# Reviewing a minibinder against a sigma-70 region 4 domain

The starting design is a 91-residue minibinder that rests its first and third helices on a mostly helical face of the RNA polymerase sigma-70 region 4 domain-containing protein from Ligilactobacillus agilis. All structures and binding effects here are predicted by computer, not measured in a laboratory.

Target sequence: MSKFEENKRFLLGYRKIMDKIERLEEKLKVLTDRYELKAQAYSDEPKGGRPATLEDMVIQKEKLESRIAAYYSKSRAIRDKFEKAAEKMDNQTEARILDYYFFEGMTLEQIADELGYTVRHVSRLYHHGLSVIDL

Starting design: MEEDEERFESRRRSKREDRELFQELIALRIKVRELEREVKAGKPPDKEEVLDLYDKMLRFYRKMRRSSGDEDLRYMAHQIFRKIVRLMSRR

Here is the predicted structure of the unmutated complex.
Amino acid sequence: MSKFEENKRFLLGYRKIMDKIERLEEKLKVLTDRYELKAQAYSDEPKGGRPATLEDMVIQKEKLESRIAAYYSKSRAIRDKFEKAAEKMDNQTEARILDYYFFEGMTLEQIADELGYTVRHVSRLYHHGLSVIDL
Amino acid sequence: MEEDEERFESRRRSKREDRELFQELIALRIKVRELEREVKAGKPPDKEEVLDLYDKMLRFYRKMRRSSGDEDLRYMAHQIFRKIVRLMSRR
């Protein structure tokens, strides 16, 4: 596999992790909303300890939060490796284009508008940058 | 012995504070994502809501500076803050 393809696959791993985090955060929101409804209804009732379903929901929330934290740590590891490699690149414009594309989720057209370049010029810098970055 | 107990209590307090900060960041990130979805659907972002999120992030940064400096918390906060700034610059 070429250096271009290896580097692209590695950096796309960041997107896959962020997509996973997003799905887990949606699950956490649903669970948190259900927990708050049940906890509020229970607190309006006489005492008697929390029911097992509320305890199970707390456990589930903590598991989701732990998974989210673990995925954030993995995403940070990719970002850190990129930052170190990008610092060493001869062409810092190429590094900036890779940052915009893989971490900000910008299209090459949006990057061209942002930097004041043509899309063709940005595409050339994108391809060369991926071919030379040392990840 | 009393110093050891204070260190244990300080570390437990710090871990609880970090967890609470992490939960707050997740809530902020979900809110930012909701605004990003509206913008993607063609709706301009509510300027007052974006400014409210910006203010909340500045207050969050002050809380984080006073607590232990967890690298993952700082990373997460920075990611959310960049998104808020991008939302502020849209028309």

On binder helix 1, F22 and I26 lie against target I68, while arginines reach toward target E25 and E26. Helix 3 crosses target Y72 and R76 and extends to D99 and E104. Each variant is compared with the parent sequence, the best design up to that point.

## 1. E34T+D72S

Binder E34 grazes target K29, and binder D72 packs against target S73 and forms a salt bridge with R76. The variant scores below the parent sequence. T34 makes no stable contact, and S72 only brushes target R76. The lost bridge may be responsible, though neither replacement is tested alone.

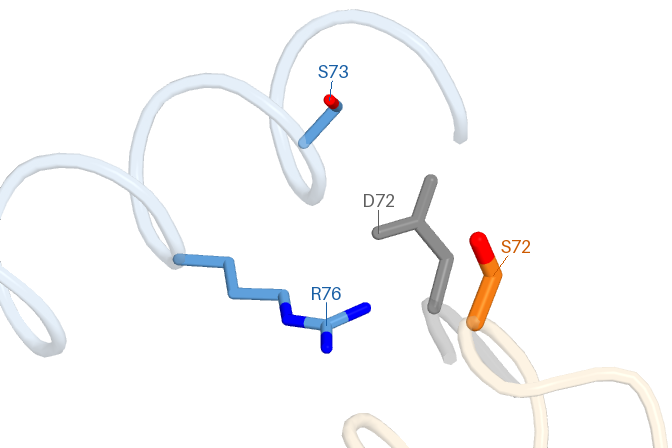
Binder D72S near target S73 and R76, with the old side chain gray, the new one orange and target residues blue. Here and below, any dashes link polar atoms that lie close in one sampled model; a bond that most other predictions lack is treated as absent in the text.

## 2. F22Y+Q23H+I30R+R37Y

Binder F22 rests on target I68 and A69, and Q23 hydrogen-bonds to target E65. Binder I30 lies against target E25 and K29, while R37 pairs with target E26. Predicted affinity is far lower, with no reliable placement of the binder. An arginine beside target K29 could be repelled, one of several possible causes.

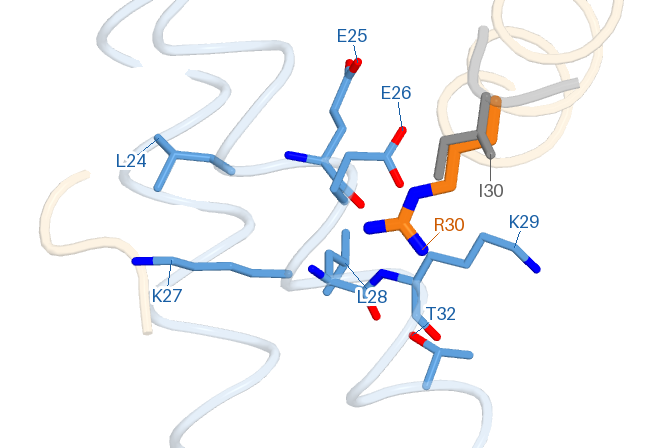
Binder I30R, overlaid on the parent's pose, near target E25, L28 and K29.

## 3. I26E+D72P

Binder I26 packs against target L28 and I68, and binder D72 pairs with target R76. These replacements are predicted to be severely damaging, and the binding pose becomes uncertain. Glutamate would put a charge on a hydrophobic patch, and proline may distort helix 3.

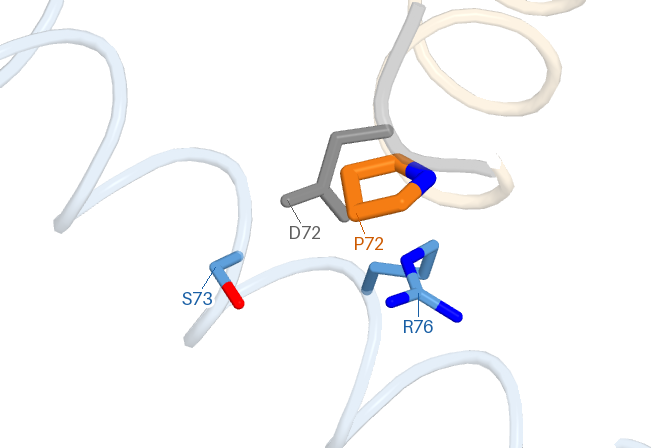
Binder D72P, overlaid on the parent's pose, near target S73 and R76.

## 4. R19Y+M76L

Binder R19 skims target E62, and binder M76 leans on target Y72. Predicted affinity is lower. Y19 hydrogen-bonds to target E65 and L76 keeps the packing, but binder Y75 loses its hydrogen bond to target S75. These contacts do not clearly explain the decline.

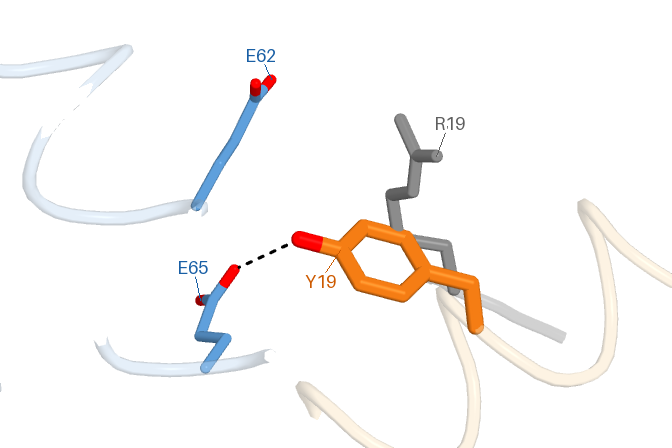
Binder R19Y beside target E62 and E65.

## 5. E71W+R82I

Binder E71 forms a salt bridge with target R76. Binder R82 pairs with target D99 and E104, despite the like charge of target R79 nearby. The variant scores far below the parent sequence and has no dependable pose. Removing charge pairing at both ends of helix 3's contact patch is a likely cause.

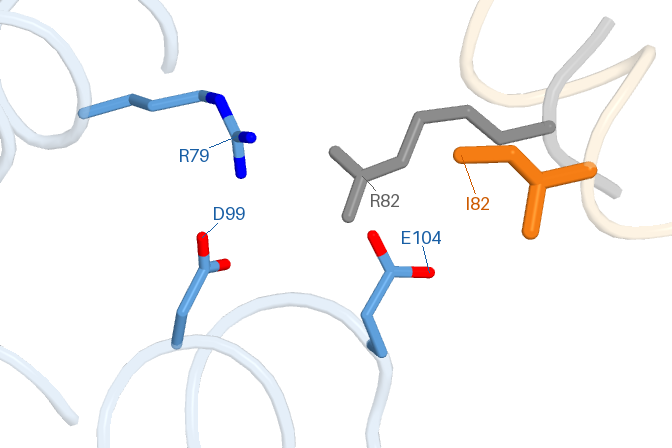
Binder R82I among target R79, D99 and E104.

## 6. Q23R+D72Q

Binder Q23 hydrogen-bonds to target E65, while binder D72 contacts target S73 and R76. The pair is predicted to be advantageous and is carried forward. R23 forms a salt bridge with target E65. Q72 gives up its bridge but packs on target Y72 and hydrogen-bonds to S73 and the A69 backbone. Position 72 therefore need not be acidic, and the longer side chain may fit better.

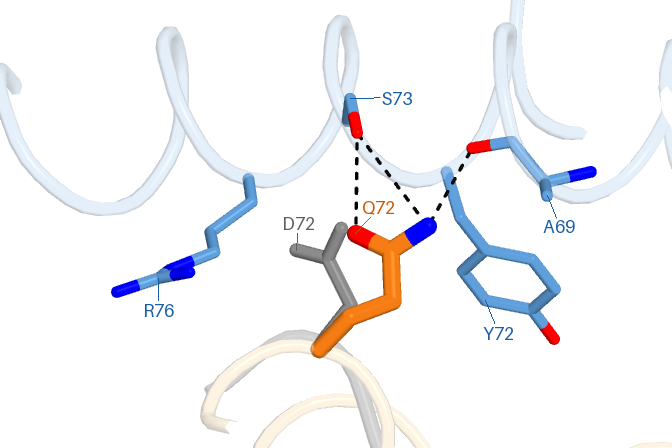
Binder D72Q with target A69, Y72, S73 and R76.

## 7. R82Q+R86Q

Binder R82 bridges to target D99 and E104, and binder R86 now lies against target M106. This variant scores below the new parent sequence. Q82 has no lasting contact, and Q86 hydrogen-bonds to target E104. A neutral hydrogen bond seems a poor substitute for positive charge at this acidic patch.

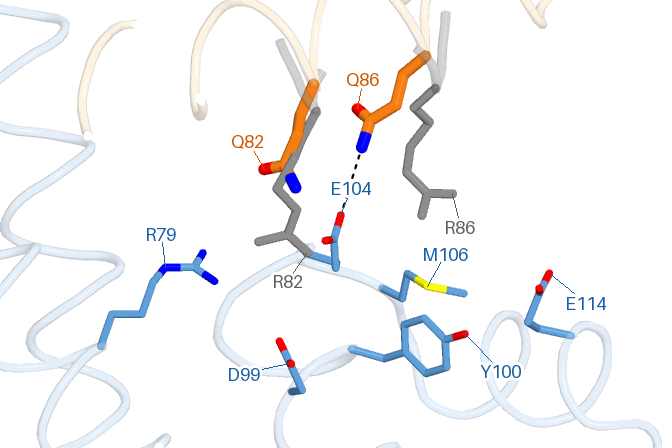
Binder R82Q and R86Q near target D99, E104 and M106.

## 8. R33E+E71Q

Binder R33 packs on target E22 and pairs with E25 and E26, while binder E71 pairs with target R76. Predicted affinity is much lower, and no trustworthy complex emerges. E33 would face a cluster of like charges, and Q71 cannot form a salt bridge; either could be costly.

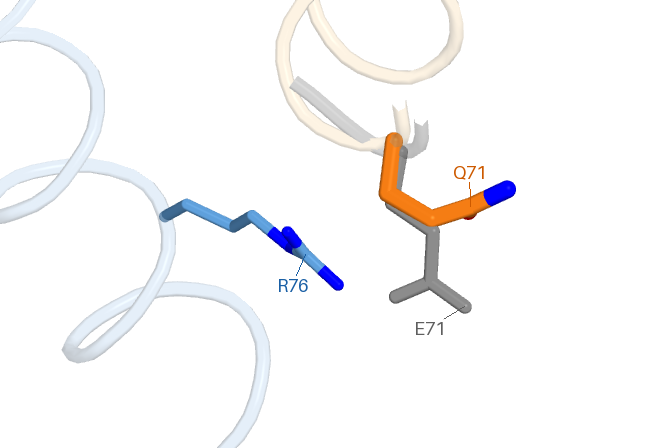
Binder E71Q, overlaid on the parent's pose, beside target R76.

## 9. R23A+I30K+M76N+Q79K

Binder R23 pairs with target E65, and I30 rests on target E25 and K29. Binder M76 packs against target Y72, and Q79 hydrogen-bonds to target Y14. The combination is predicted to be highly damaging, leaving the pose unresolved. It removes a salt bridge and turns hydrophobic contacts polar, so the cost may be shared.

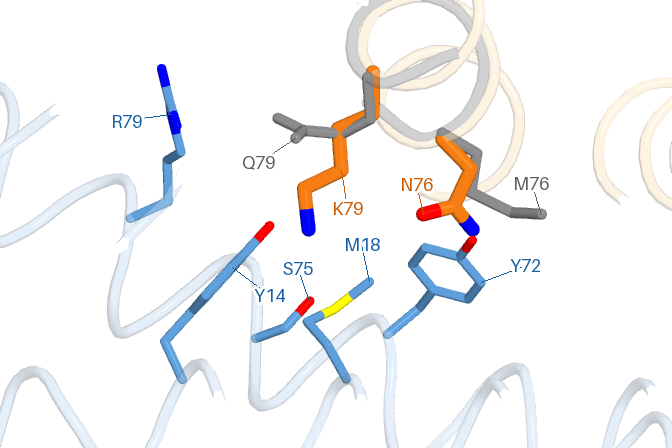
Binder M76N and Q79K, overlaid on the parent's pose, near target Y14, M18 and Y72.

## 10. R19L+Q72L

Binder R19 has no persistent contact, while binder Q72 packs on target Y72 and hydrogen-bonds to A69 and S73. The variant scores above the parent sequence and takes its place. L19 merely grazes target E65, but L72 packs against target A69, Y72 and S73. Hydrophobic fit at 72 probably matters more than the hydrogen bonds, although L19 may contribute.

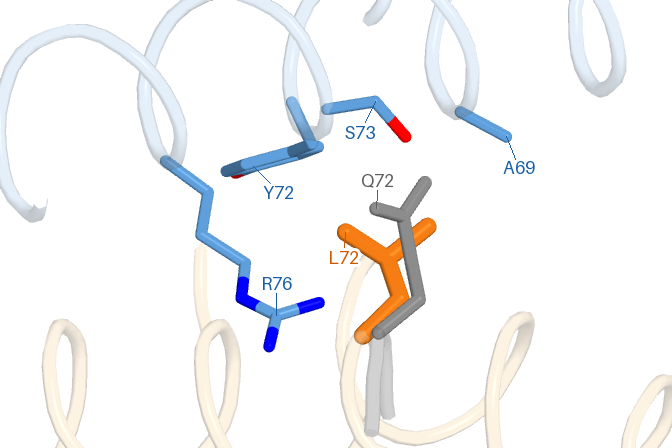
Binder Q72L against target A69, Y72 and S73.

## 11. I30K+R33Y+E71Q+R90S

Binder I30 lies on target E25 and K29, R33 pairs with target E22 and E25, and E71 pairs with target R76. Binder R90, in a loop, makes no stable contact. Predicted affinity is far lower, without a credible pose. I30K and E71Q each appeared in an earlier steep decline, making them suspects, though neither is isolated.

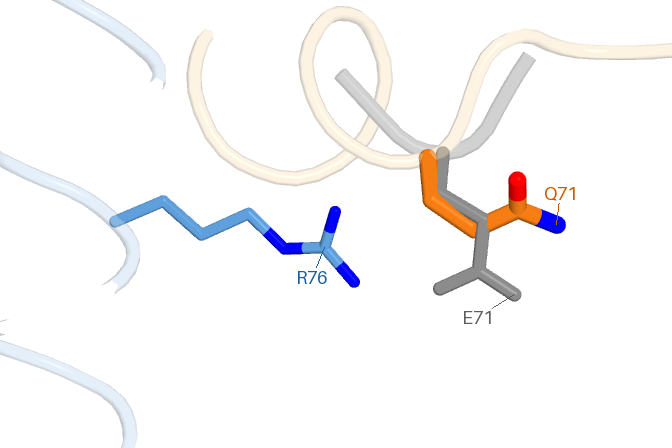
Binder E71Q, overlaid on the parent's pose, next to target R76.

## 12. R23N+R29E+R82N+R86L

Binder R23 pairs with target E65, and R29 hydrogen-bonds to target Y72. Binder R82 bridges to target D99 and E104, and R86 rests on target M106. The variant scores far below the parent sequence and cannot be placed reliably. Losing so much positive charge probably weakens attraction to the target's acidic patches.

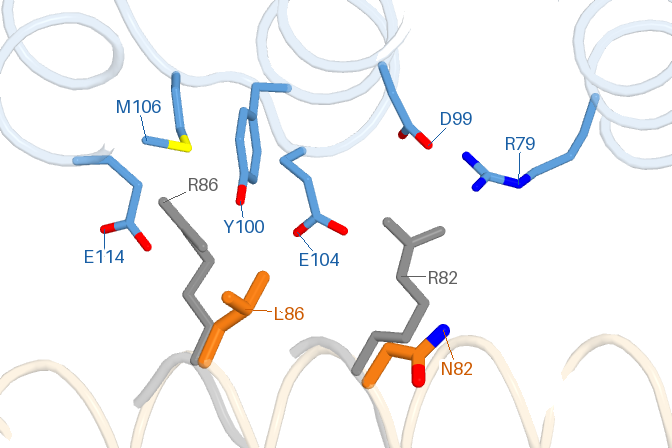
Binder R82N and R86L, overlaid on the parent's pose, near target D99, E104 and M106.

## 13. R23Q+E34D+L72M+R82Y

Binder R23 pairs with target E65, E34 brushes target K29, L72 covers target A69, Y72 and S73, and R82 pairs with target D99 and E104. Together, the replacements are predicted to be very damaging. Q23 hydrogen-bonds to target E65, D34 makes no stable contact, M72 loses target A69, and Y82 only packs on target E104. The missing salt bridges and reduced packing plausibly add up.

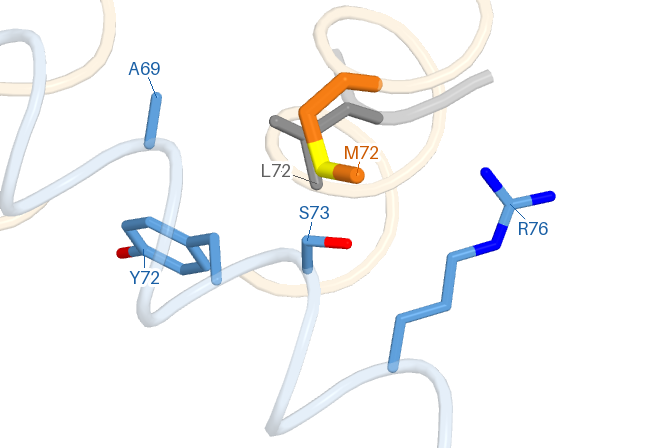
Binder L72M near target A69, Y72 and S73.

## 14. E71W+R86K

Binder E71 pairs with target R76, and binder R86 lies on target M106. Predicted affinity is much lower. W71 packs on target R76, K86 just reaches target E104, and binder L72 loses target A69 and S73. Every variant replacing E71 has fallen sharply, suggesting its charge matters, though other replacements always accompany it.

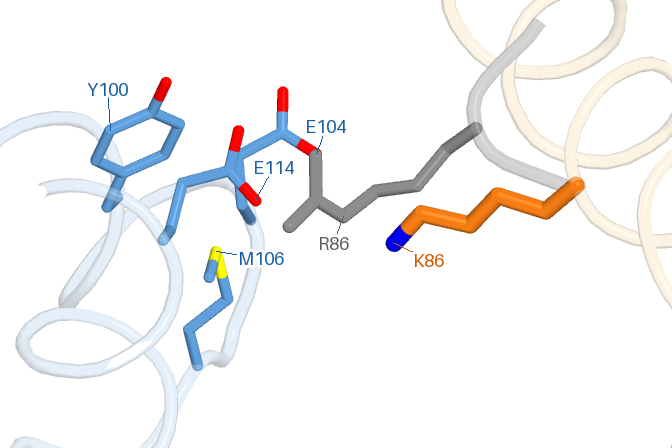
Binder R86K near target E104, M106 and E114.

## 15. R23Y+R33I

Binder R23 forms a salt bridge with target E65, as binder R33 does with target E22 and E25. The pair is predicted to be tolerated, scoring about level with the parent sequence, which stays. Y23 packs on target L28 and hydrogen-bonds to E65, and I33 packs on target E22, while binder I26 loses target L28 and I68. New packing may offset the losses, so neither arginine appears indispensable.

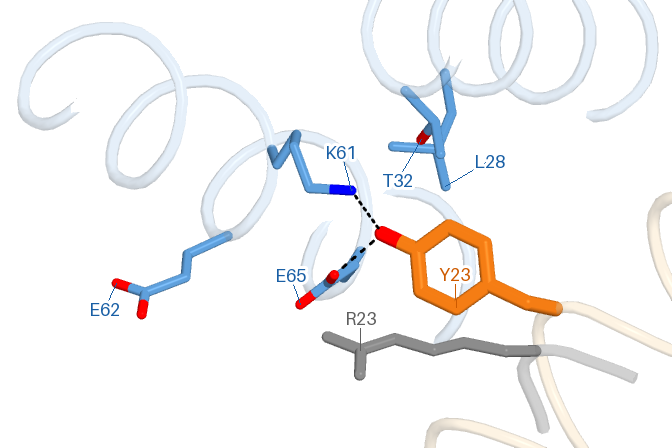
Binder R23Y near target L28 and E65.

## 16. E3P+D4Y+Y75F+Q79M

Binder E3 and D4 have no stable target contacts. Binder Y75 packs on target S75, R76 and R79 and hydrogen-bonds to S75, while binder Q79 skims target Y14 and R79. Predicted affinity is higher, and this variant becomes the parent sequence.

P3 and Y4 still make no lasting contact. F75 keeps the packing without the hydroxyl, and M79 settles against target M18 and Y72. Binder L72 also reaches target R76, and binder R86 pairs with target E114. Extended hydrophobic packing is the likeliest explanation, but no single replacement can be credited.

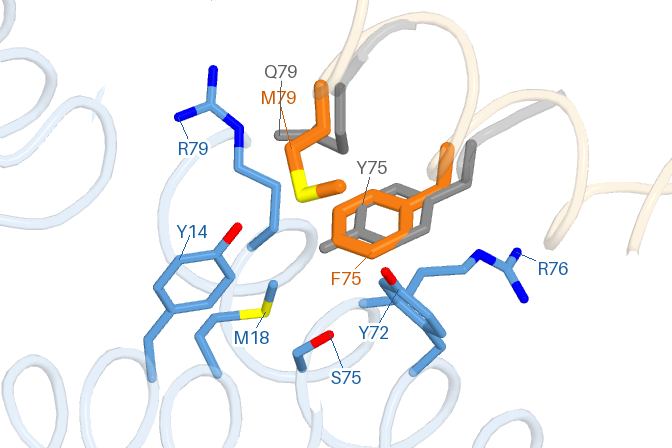
Binder Y75F and Q79M among target M18, Y72, S75, R76 and R79.

## What the predictions favor

The best design comes from variant 16 and carries E3P+D4Y+R19L+Q23R+D72L+Y75F+Q79M. It scores far above the starting design, with a confidently predicted interface.

Final design: MEPYEERFESRRRSKREDLELFRELIALRIKVRELEREVKAGKPPDKEEVLDLYDKMLRFYRKMRRSSGDELLRFMAHMIFRKIVRLMSRR

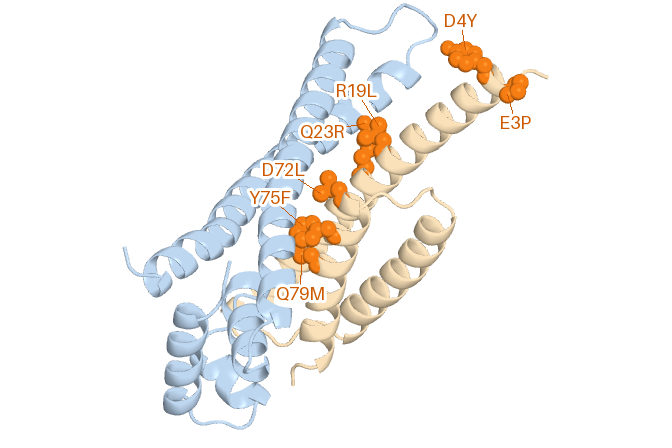
The final complex, with the target pale blue, the binder pale orange and side chains that differ from the start as orange spheres.

The predictions favor a hydrophobic center flanked by complementary charges. Binder L72, F75, M76 and M79 cover the surface around target Y72, from M18 to R76. On helix 1, binder F22 and I26 cover target L28, I68 and A69, and I30 rests against target E25 and K29.

At the edges, they favor arginine at binder 23 for target E65, at 33 and 37 for target E22, E25 and E26, at 82 for target D99 and E104, and at 86 for target M106 and E114. Tyrosine at 23 with isoleucine at 33 is a comparable alternative. Binder E71 is worth keeping, although its bridge to target R76 is not among the final modelled contacts.

Since replacements were always tested in groups, the warnings are inferences: avoid charge at binder 26 or 30, acids facing the target's glutamates, proline within helix 3, and the loss of E71 or R82.